# Designing a minibinder for the EF1B guanine nucleotide exchange domain

The target was the guanine nucleotide exchange domain-containing protein of translation elongation factor EF1B beta/delta, from Euphyllophyta.

Target sequence: MLLRAPAADDDDDSDVDLFGEETEEEKKAAEERAAKAKASTKKKESGKSSVLLDVKPWDDETDMVKLEEAVRSIKMEGLLWGASKLMPVGYGIKKLQIMMTIIDDLVSVDTLIEDHLCVEPANEYIQSCDIVAFNKI

Starting binder: NPPSNRPYYERTVEENREILMEAMLSMSREMLAEVLRELEGSPEQERLLSRRRELYRELKEYAALGPELFRAMLEAFQEFDAVFQRFLQ

This is the structural model for those sequences.
């Protein structure tokens, strides 16, 4: 145990000099994002919601790439599609789970389902949609 | 009542947020795994940097959902970020 405060040779940030600068840059950016998120939460008035949808095909032969394309082709003011994932539901059938962010005053999720997702042309691929989760931001 | 077995409108705000957070984490992990598999087969530096940039752009969007969700997402990305850094070295 030697007197090494400050430990110039092996200080806590010594790894920064290698490829750690990218790591420190990424950590710094992430810390800035956390601070901005904290400030955004203080507003409490975003008027937006995060929604998770299940989108179910007609059968196991439905082209799930085309199904996702059909979903993402729906455009409207206040709608932003997010990340998605295929989930097995049995018998070779998969469903699409997809995130979206909506401006509450502009987008009705029930209307989106009934008038856009589950009608022509998208209903060639989509049998039904369900809201899995809904959270105001 | 079990939170995952009920309609969204019968759940509390925190229960819905937890379901959304878990889904987002699962989706992000799967996307990262797909990127890593693609990079093993035919790594191109420009493609790798582009995918990393996309992931950080998504992280910015998750920050808009609130600081608790952002913090949970950041923790989930830390493991994957380490994988990206190893690959870039």
């Amino acid at each position: 145990m030697l007197l090494r405060a400050p430990a110039a040779d092996d200080d806590d940030d010594s790894d920064v000099d290698l490829f750690g600068e990218e790591t420190e840059e990424e950590k710094k950016a992430a810390e800035e994002r956390a601070a901005k998120a904290k400030a955004s939460t203080k507003k409490k008035e975003s008027g937006k919601s995060s929604v998770l949808l299940d989108v179910k095909p007609w059968d196991d032969e439905t082209d799930m790439v085309k199904l996702e394309e059909a979903v993402r082709s729906i455009k409207m003011e206040g709608l932003l599609w997010g990340a998605s994932k295929l989930m097995p539901v049995g018998y070779g059938i998969k469903k699409l789970q997809i995130m979206m962010t909506i401006i509450d005053d502009l987008v009705s999720v029930d209307t989106l389902i009934e008038d856009h997702l589950c009608v022509e042309p998208a209903n060639e691929y989509i049998q039904s949609c369900d809201i899995v989760a809904f959270n105001k931001i | 009542n079990p939170p995952s077995n009920r309609p969204y409108y019968e759940r509390t705000v925190e229960e819905n947020r937890e379901i959304l957070m878990e889904a987002m984490l699962s989706m992000s992990r799967e996307m990262l795994a797909e990127v890593l598999r693609e990079l093993e087969g035919s790594p191109e530096q420009e493609r790798l940097l582009s995918r990393r940039r996309e992931l950080y752009r998504e992280l910015k969007e998750y920050a808009a959902l609130g600081p608790e969700l952002f913090r949970a997402m950041l923790e989930a990305f830390q493991e994957f970020d380490a994988v990206f850094q190893r690959f870039l070295q």

Every structure and outcome here was computed, with binding judged from models of the complex rather than measured.

## Helix 1 and the target's strands

Let's begin with L20Q. In the binder's first helix, L20 lay against target S50, V51, L52, M99, A133 and N135. Grafting this edit onto the starting binder improved its predicted grip. The pose shifted, and the glutamine hydrogen-bonded to target S50 and N135 while still resting on S50 and L52. Its amide probably satisfied polar groups that leucine could only cover. This became the current lead.

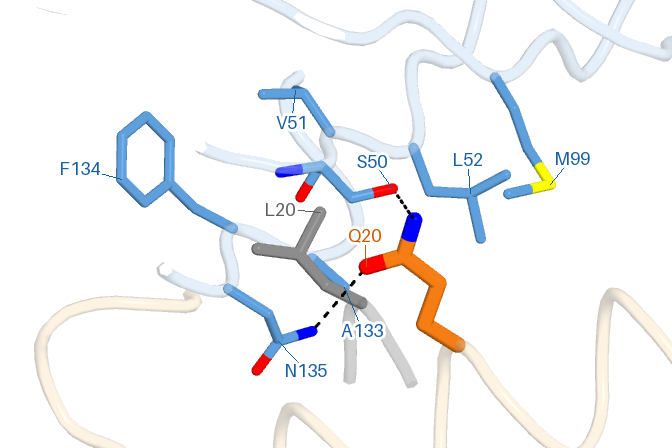
L20Q among target S50, L52, M99, A133 and N135, with the old side chain gray, the new one orange and target residues blue. These views use one predicted model apiece and draw its polar contacts as dashes; a bond that most other predictions lack is treated as absent in the text.

Now consider R17K, where the binder's arginine had a backbone hydrogen bond with target N135. Relative to the current lead, predicted affinity was lowered. Lysine only grazed N135, and binder F70 and F77 lost packing as the pose moved. The charge was unchanged, so arginine's shape or hydrogen-bonding ability may have mattered.

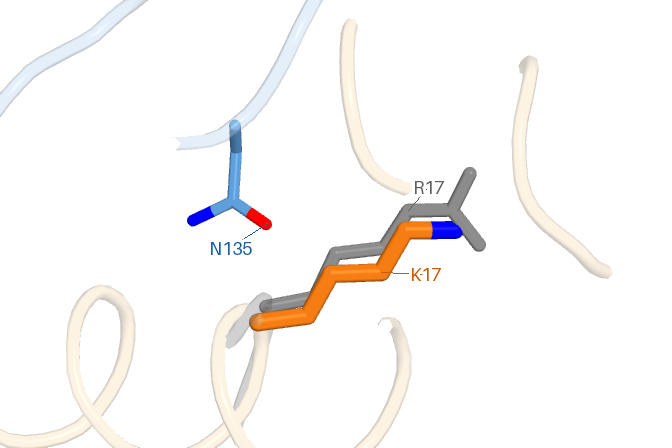
R17K beside target N135, with the old binder laid onto the new pose.

Next came A23L/E30Y/R57N. Binder A23 sat against target L52, E30 formed a salt bridge with target K85, and R57 had no stable partner. With these edits, modelled binding appeared greatly diminished. No reliable pose emerged. Crowding at L52 or loss of the charge pair could have contributed, but the effects could not be separated.

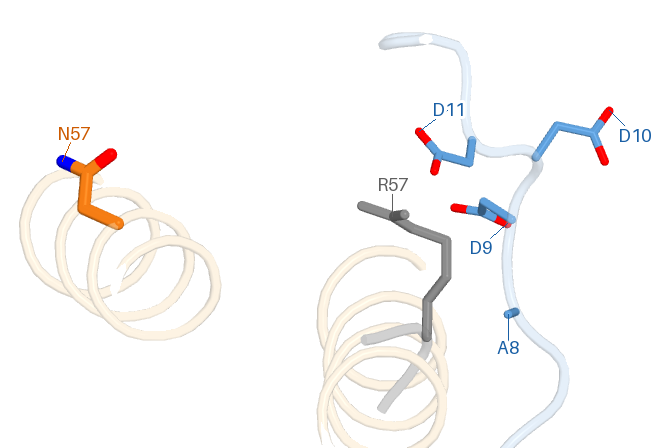
R57N near target A8, D9, D10 and D11, with the variant laid onto the earlier pose.

In N16L/R29I/Y56S, only binder N16 had a steady contact to begin with, a backbone hydrogen bond with target N135. The edits left a far weaker predicted binder. It docked differently, with L16 disengaged, I29 against a patch including target P57, V89 and I93, and S56 hydrogen-bonded to target D59. The new hydrophobic residues may have favored a competing, poorer arrangement.

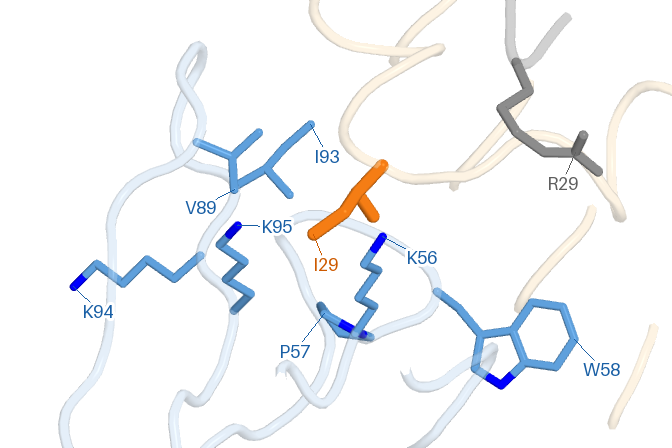
R29I near target K56, P57, V89, I93 and K95, with the old binder laid onto the new pose.

The next design carried R53H/Y56F/R71Y. Binder R53 and Y56 had no regular contacts, while R71 leaned on target I137. Once the binder took these on, its predicted engagement was severely impaired. The model could not place it with confidence. Removing two arginines might have reduced attraction to the target's acidic stretches, though no edit was tested alone.

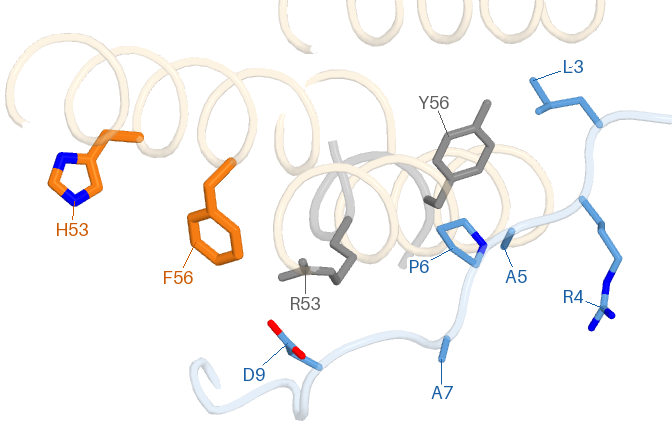
Y56F and R53H near target L3, R4, A5, P6, A7 and D9, with the variant laid onto the earlier pose.

E30D shortened the binder's acidic partner for target K85. Grafting it onto the current lead left the predicted grip essentially unchanged. Aspartate kept the salt bridge, presumably because the flexible lysine could reach either acid. The edit was not carried forward.

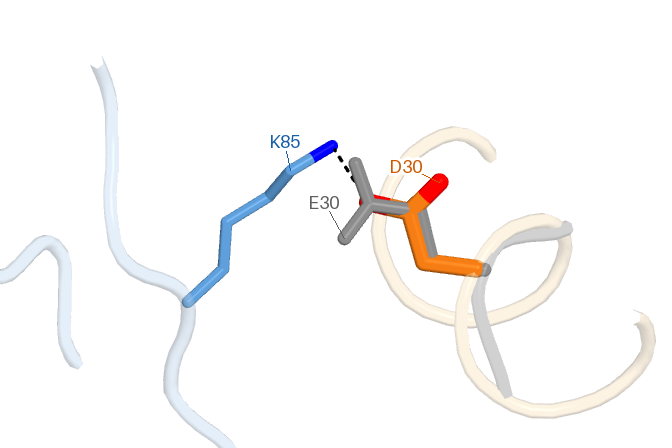
E30D beside target K85, with the old binder laid onto the new pose.

Take Y8V/A23L/F70S. Binder Y8 covered target I131 and F134, A23 met L52, and F70 lay on S50 and N135. Computed affinity fell sharply, and no dependable pose was found. Two aromatic surfaces had gone while a small side chain had grown, and any of these could have spoiled the fit.

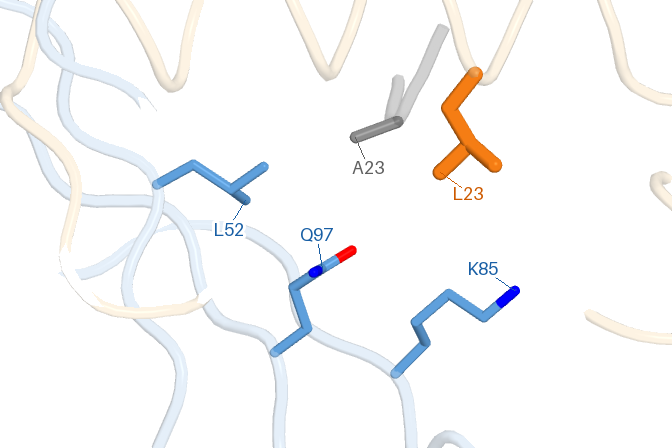
A23L near target L52, K85 and Q97, with the variant laid onto the earlier pose.

E30A/R71A/F77Y changed the binder's salt bridge to target K85, its contact with I137, and the ring resting on A83 and M99. In their presence, predicted binding appeared much diminished. The binder adopted another pose, in which none of the three held a contact. Trimming two side chains and adding a hydroxyl at a nonpolar patch may together have undermined the original site.

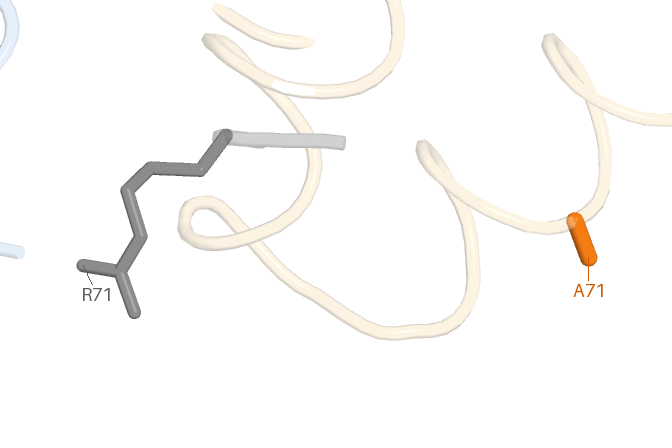
R71A, with the old binder laid onto the new pose and no target residue close enough to draw.

Then came Y8V/M27Q/E30Q. Binder Y8 lay on target I131 and F134, M27 spanned A83, S84, K85, Q97 and M99, and E30 paired with K85. This combination left a much weaker binder in the prediction. It had no convincing pose, perhaps because ring packing, hydrophobic contact and a charge pair were all disturbed at once.

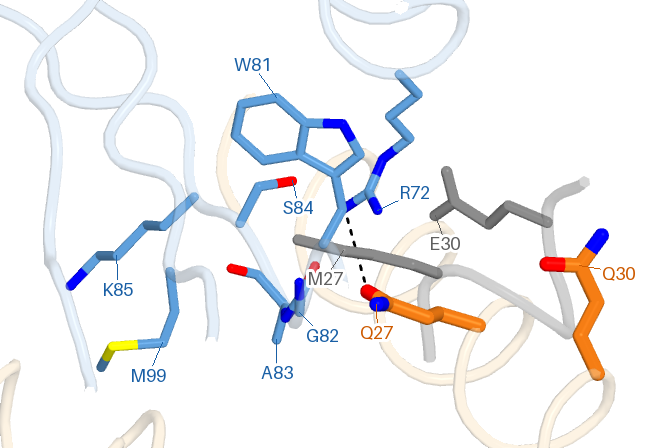
M27Q and E30Q near target A83, S84, K85 and M99.

What about M27Q alone, at the methionine that reached across the target from A83 to M99? With this edit, the binder's expected engagement was badly impaired. Again no trustworthy pose appeared, so this edit was sufficient by itself. The likely reason was that a polar amide could not replace methionine's flexible, nonpolar packing.

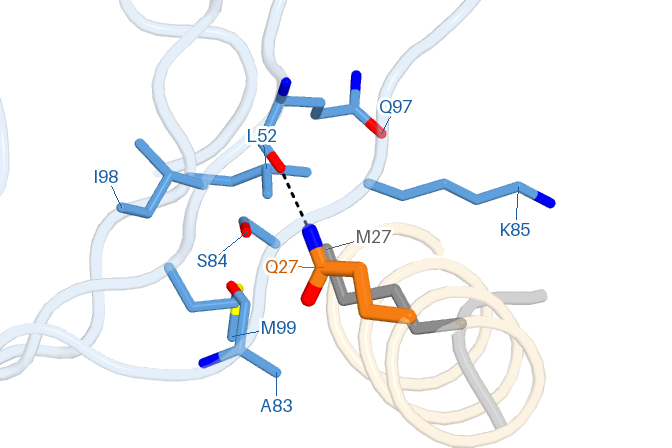
M27Q among target L52, A83, S84, K85, Q97 and M99.

## Helix 2 and the edges of the interface

E54V/E68D/A82E involved three binder residues with no steady hold on the target. Grafting them onto the current lead greatly improved its predicted grip. D68 merely brushed target K38 and T41, and the other two stayed uninvolved. But the pose shifted: binder R29 gained a salt bridge with target D15 and Y56 settled on F19, although binder E61 came close to the like-charged target E31. The benefit was probably indirect, and no single edit could be credited. This became the current lead.

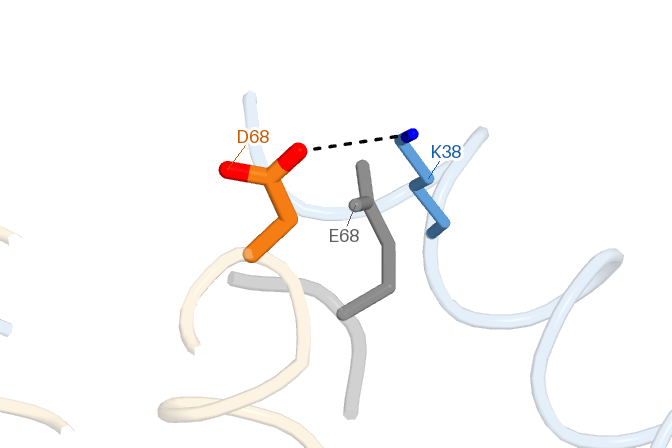
E68D near target K38, with the old binder laid onto the new pose.

Consider Q20E/E40Q/Y56F. Binder Q20 hydrogen-bonded to target S50 and N135, E40 had no lasting contact, and Y56 rested on target F19. Predicted affinity dropped steeply. Glutamate kept both hydrogen bonds, but F56 left F19 and binder L69 left target K38. Partly burying a charge at position 20 may have been costly, though the lost packing offered another explanation.

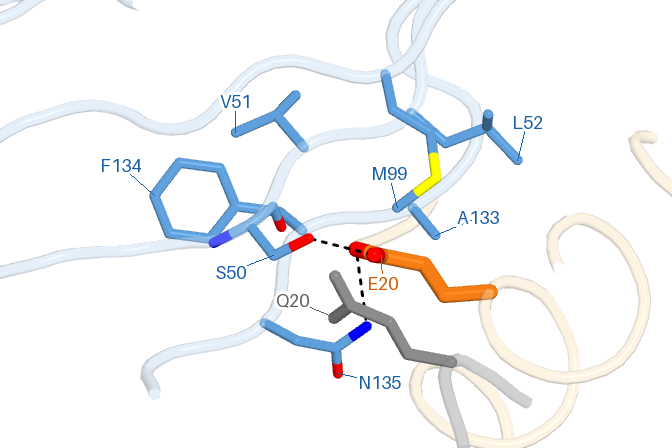
Q20E among target S50, L52, M99, A133 and N135.

In M27L/E61K/Q78N, binder M27 covered the target patch around A83 and M99, E61 sat near target E31, and Q78 skimmed T101. With these edits, computed binding appeared greatly diminished. The complex had no credible pose, even though lysine should have removed a repulsion. Branched leucine may have fitted poorly where methionine lay, but it was not tested alone.

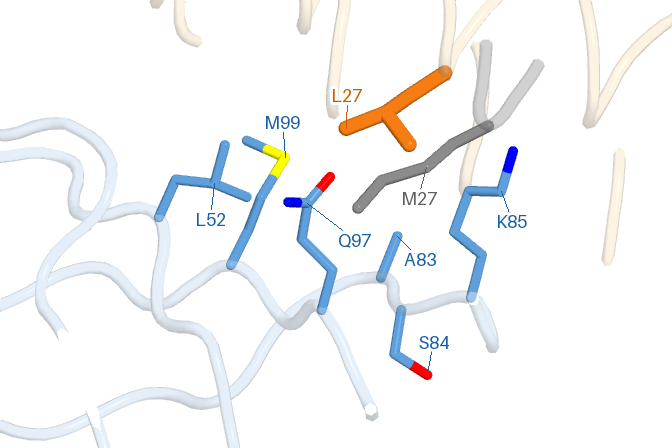
M27L among target A83, S84, K85, Q97 and M99, with the variant laid onto the earlier pose.

Q45E added a charge in the binder's second helix, at a position with no steady target contact. It left a far weaker predicted binder. The glutamate found no partner either, yet the pose moved, separating binder R29 from target D15 and binder Y62 from target A34. Local contacts did not explain this, though longer-range repulsion from the target's acidic stretches was possible.

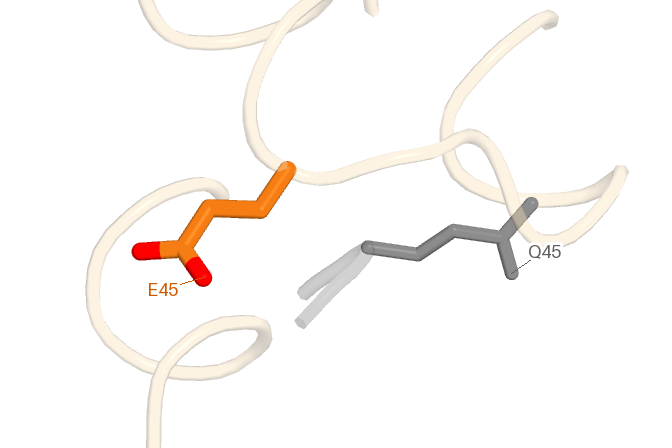
Q45E, with the old binder laid onto the new pose and no target residue close enough to draw.

## The binder's loops and the contacts along helices 1 and 3

Y8S/R11K/N16Q altered the binder's packing on target I131 and F134 and its backbone-mediated hydrogen bonds with V132 and N135. When the binder took these on, predicted engagement was strongly impaired. K11 and Q16 kept those bonds, and Q16 added one to the backbone of target F134. However, S8 lost contact, and the shifted binder gave up links to target D15 and F19. The extra bond apparently could not make up for those losses.

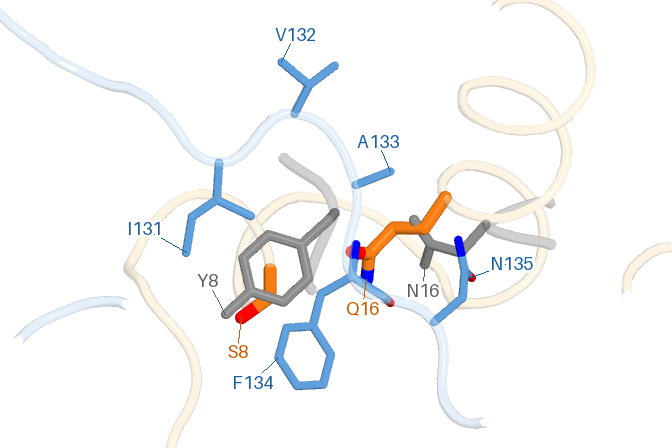
N16Q and Y8S along target I131, V132, A133, F134 and N135.

Next was N16S/I19L/F77K. Binder N16 bonded with target N135, I19 touched A133, and F77 covered A83 and M99. Grafting these onto the current lead greatly loosened its modelled grip. No pose could be assigned with confidence. A charge on the nonpolar A83 and M99 surface was a plausible cause, though not an isolated one.

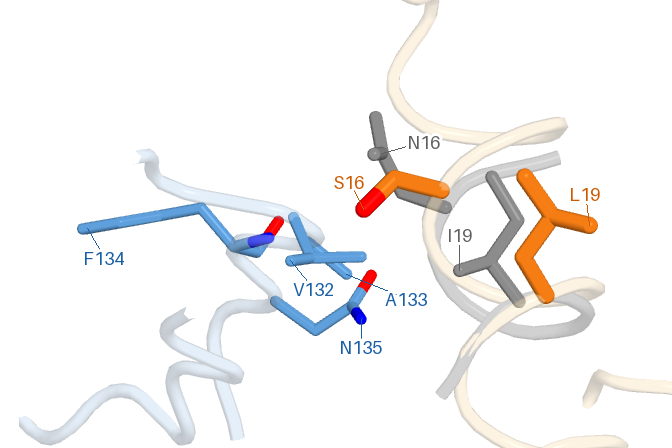
N16S and I19L near target V132, A133, F134 and N135, with the variant laid onto the earlier pose.

Consider E30D again, now in a design where binder E30 lay against target K85 without a salt bridge. Predicted affinity was neither appreciably raised nor lowered. Aspartate formed the bridge, while binder Y56 slipped off target F19, and the two changes may have offset each other. The current lead kept E30.

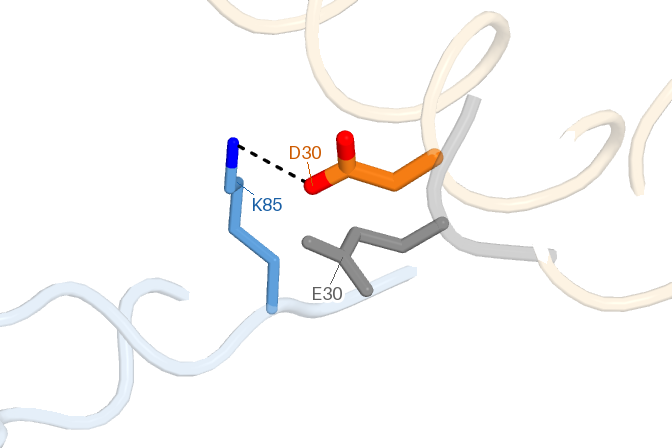
E30D beside target K85.

In M27T/L69V/A72V, binder M27 spanned its patch around target A83 and M99, L69 rested on K38, and A72 just reached A37. In their presence, predicted binding appeared much diminished. V72 gained packing on target R33, K36 and A37, but T27 and V69 made only glancing contacts, and binder Q20 left target L52 as the pose shifted. Threonine was probably too short to stand in for methionine, although the other edits could have contributed.

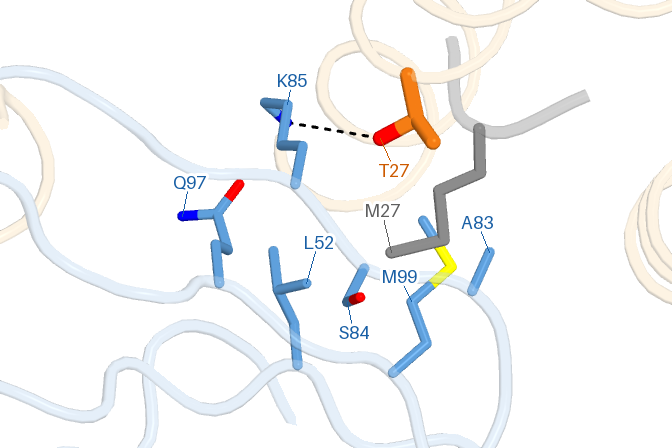
M27T near target A83, S84, K85 and M99.

R17H/D68Y/L74F changed binder residues that hydrogen-bonded with target N135, brushed K38 and T41, and lay on S50 and I137, respectively. These edits left a weaker predicted binder. H17 touched N135 without the hydrogen bond, Y68 rested on T41, and F74 extended to M99. The pose shifted, costing contacts with target F19 and K38, so the larger rings may have displaced useful packing elsewhere.

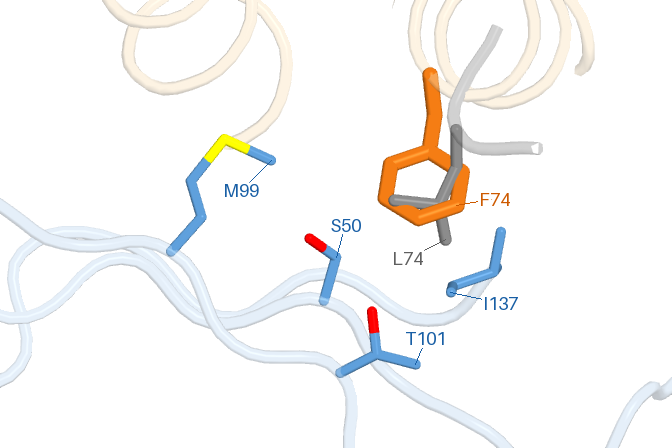
L74F among target S50, M99, T101 and I137.

## What this target asks of a binder

The best design overall carried L20Q/E54V/E68D/A82E. It was predicted to bind far better than the starting binder, with a confidently modelled interface.

Final binder: NPPSNRPYYERTVEENREIQMEAMLSMSREMLAEVLRELEGSPEQERLLSRRRVLYRELKEYAALGPDLFRAMLEAFQEFDEVFQRFLQ

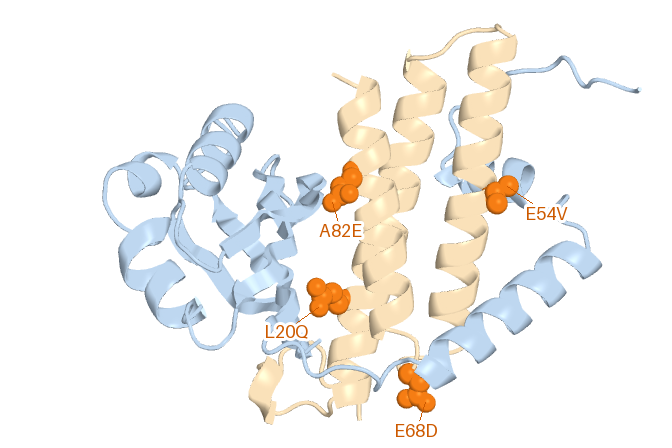
The final complex, with the target pale blue, the binder pale orange and side chains that differ from the start as orange spheres.

On the target's strands, the predictions favored a long, flexible, nonpolar methionine at binder position 27 and a neutral amide at 20, able to hydrogen-bond to target S50 and N135. They preferred arginine to lysine at 17 and accepted either acid at 30, opposite target K85. The favored design also kept a small A23 against target L52 and aromatic Y8, F70 and F77, although these were only changed alongside other edits.

Around the target's helices, the favored pose paired binder R29 with target D15 and binder R57 with target E22 and E26, while binder L32, R53, Y56 and R57 gathered around target F19.

The predictions argued against glutamine at 27 and glutamate at 45 and, less directly, against other replacements at 27, a charge at 20 or 77, and stripping away aromatic contacts. They favored preserving the strand and helix contacts together, since a new bond in one place often came with a poorer fit overall.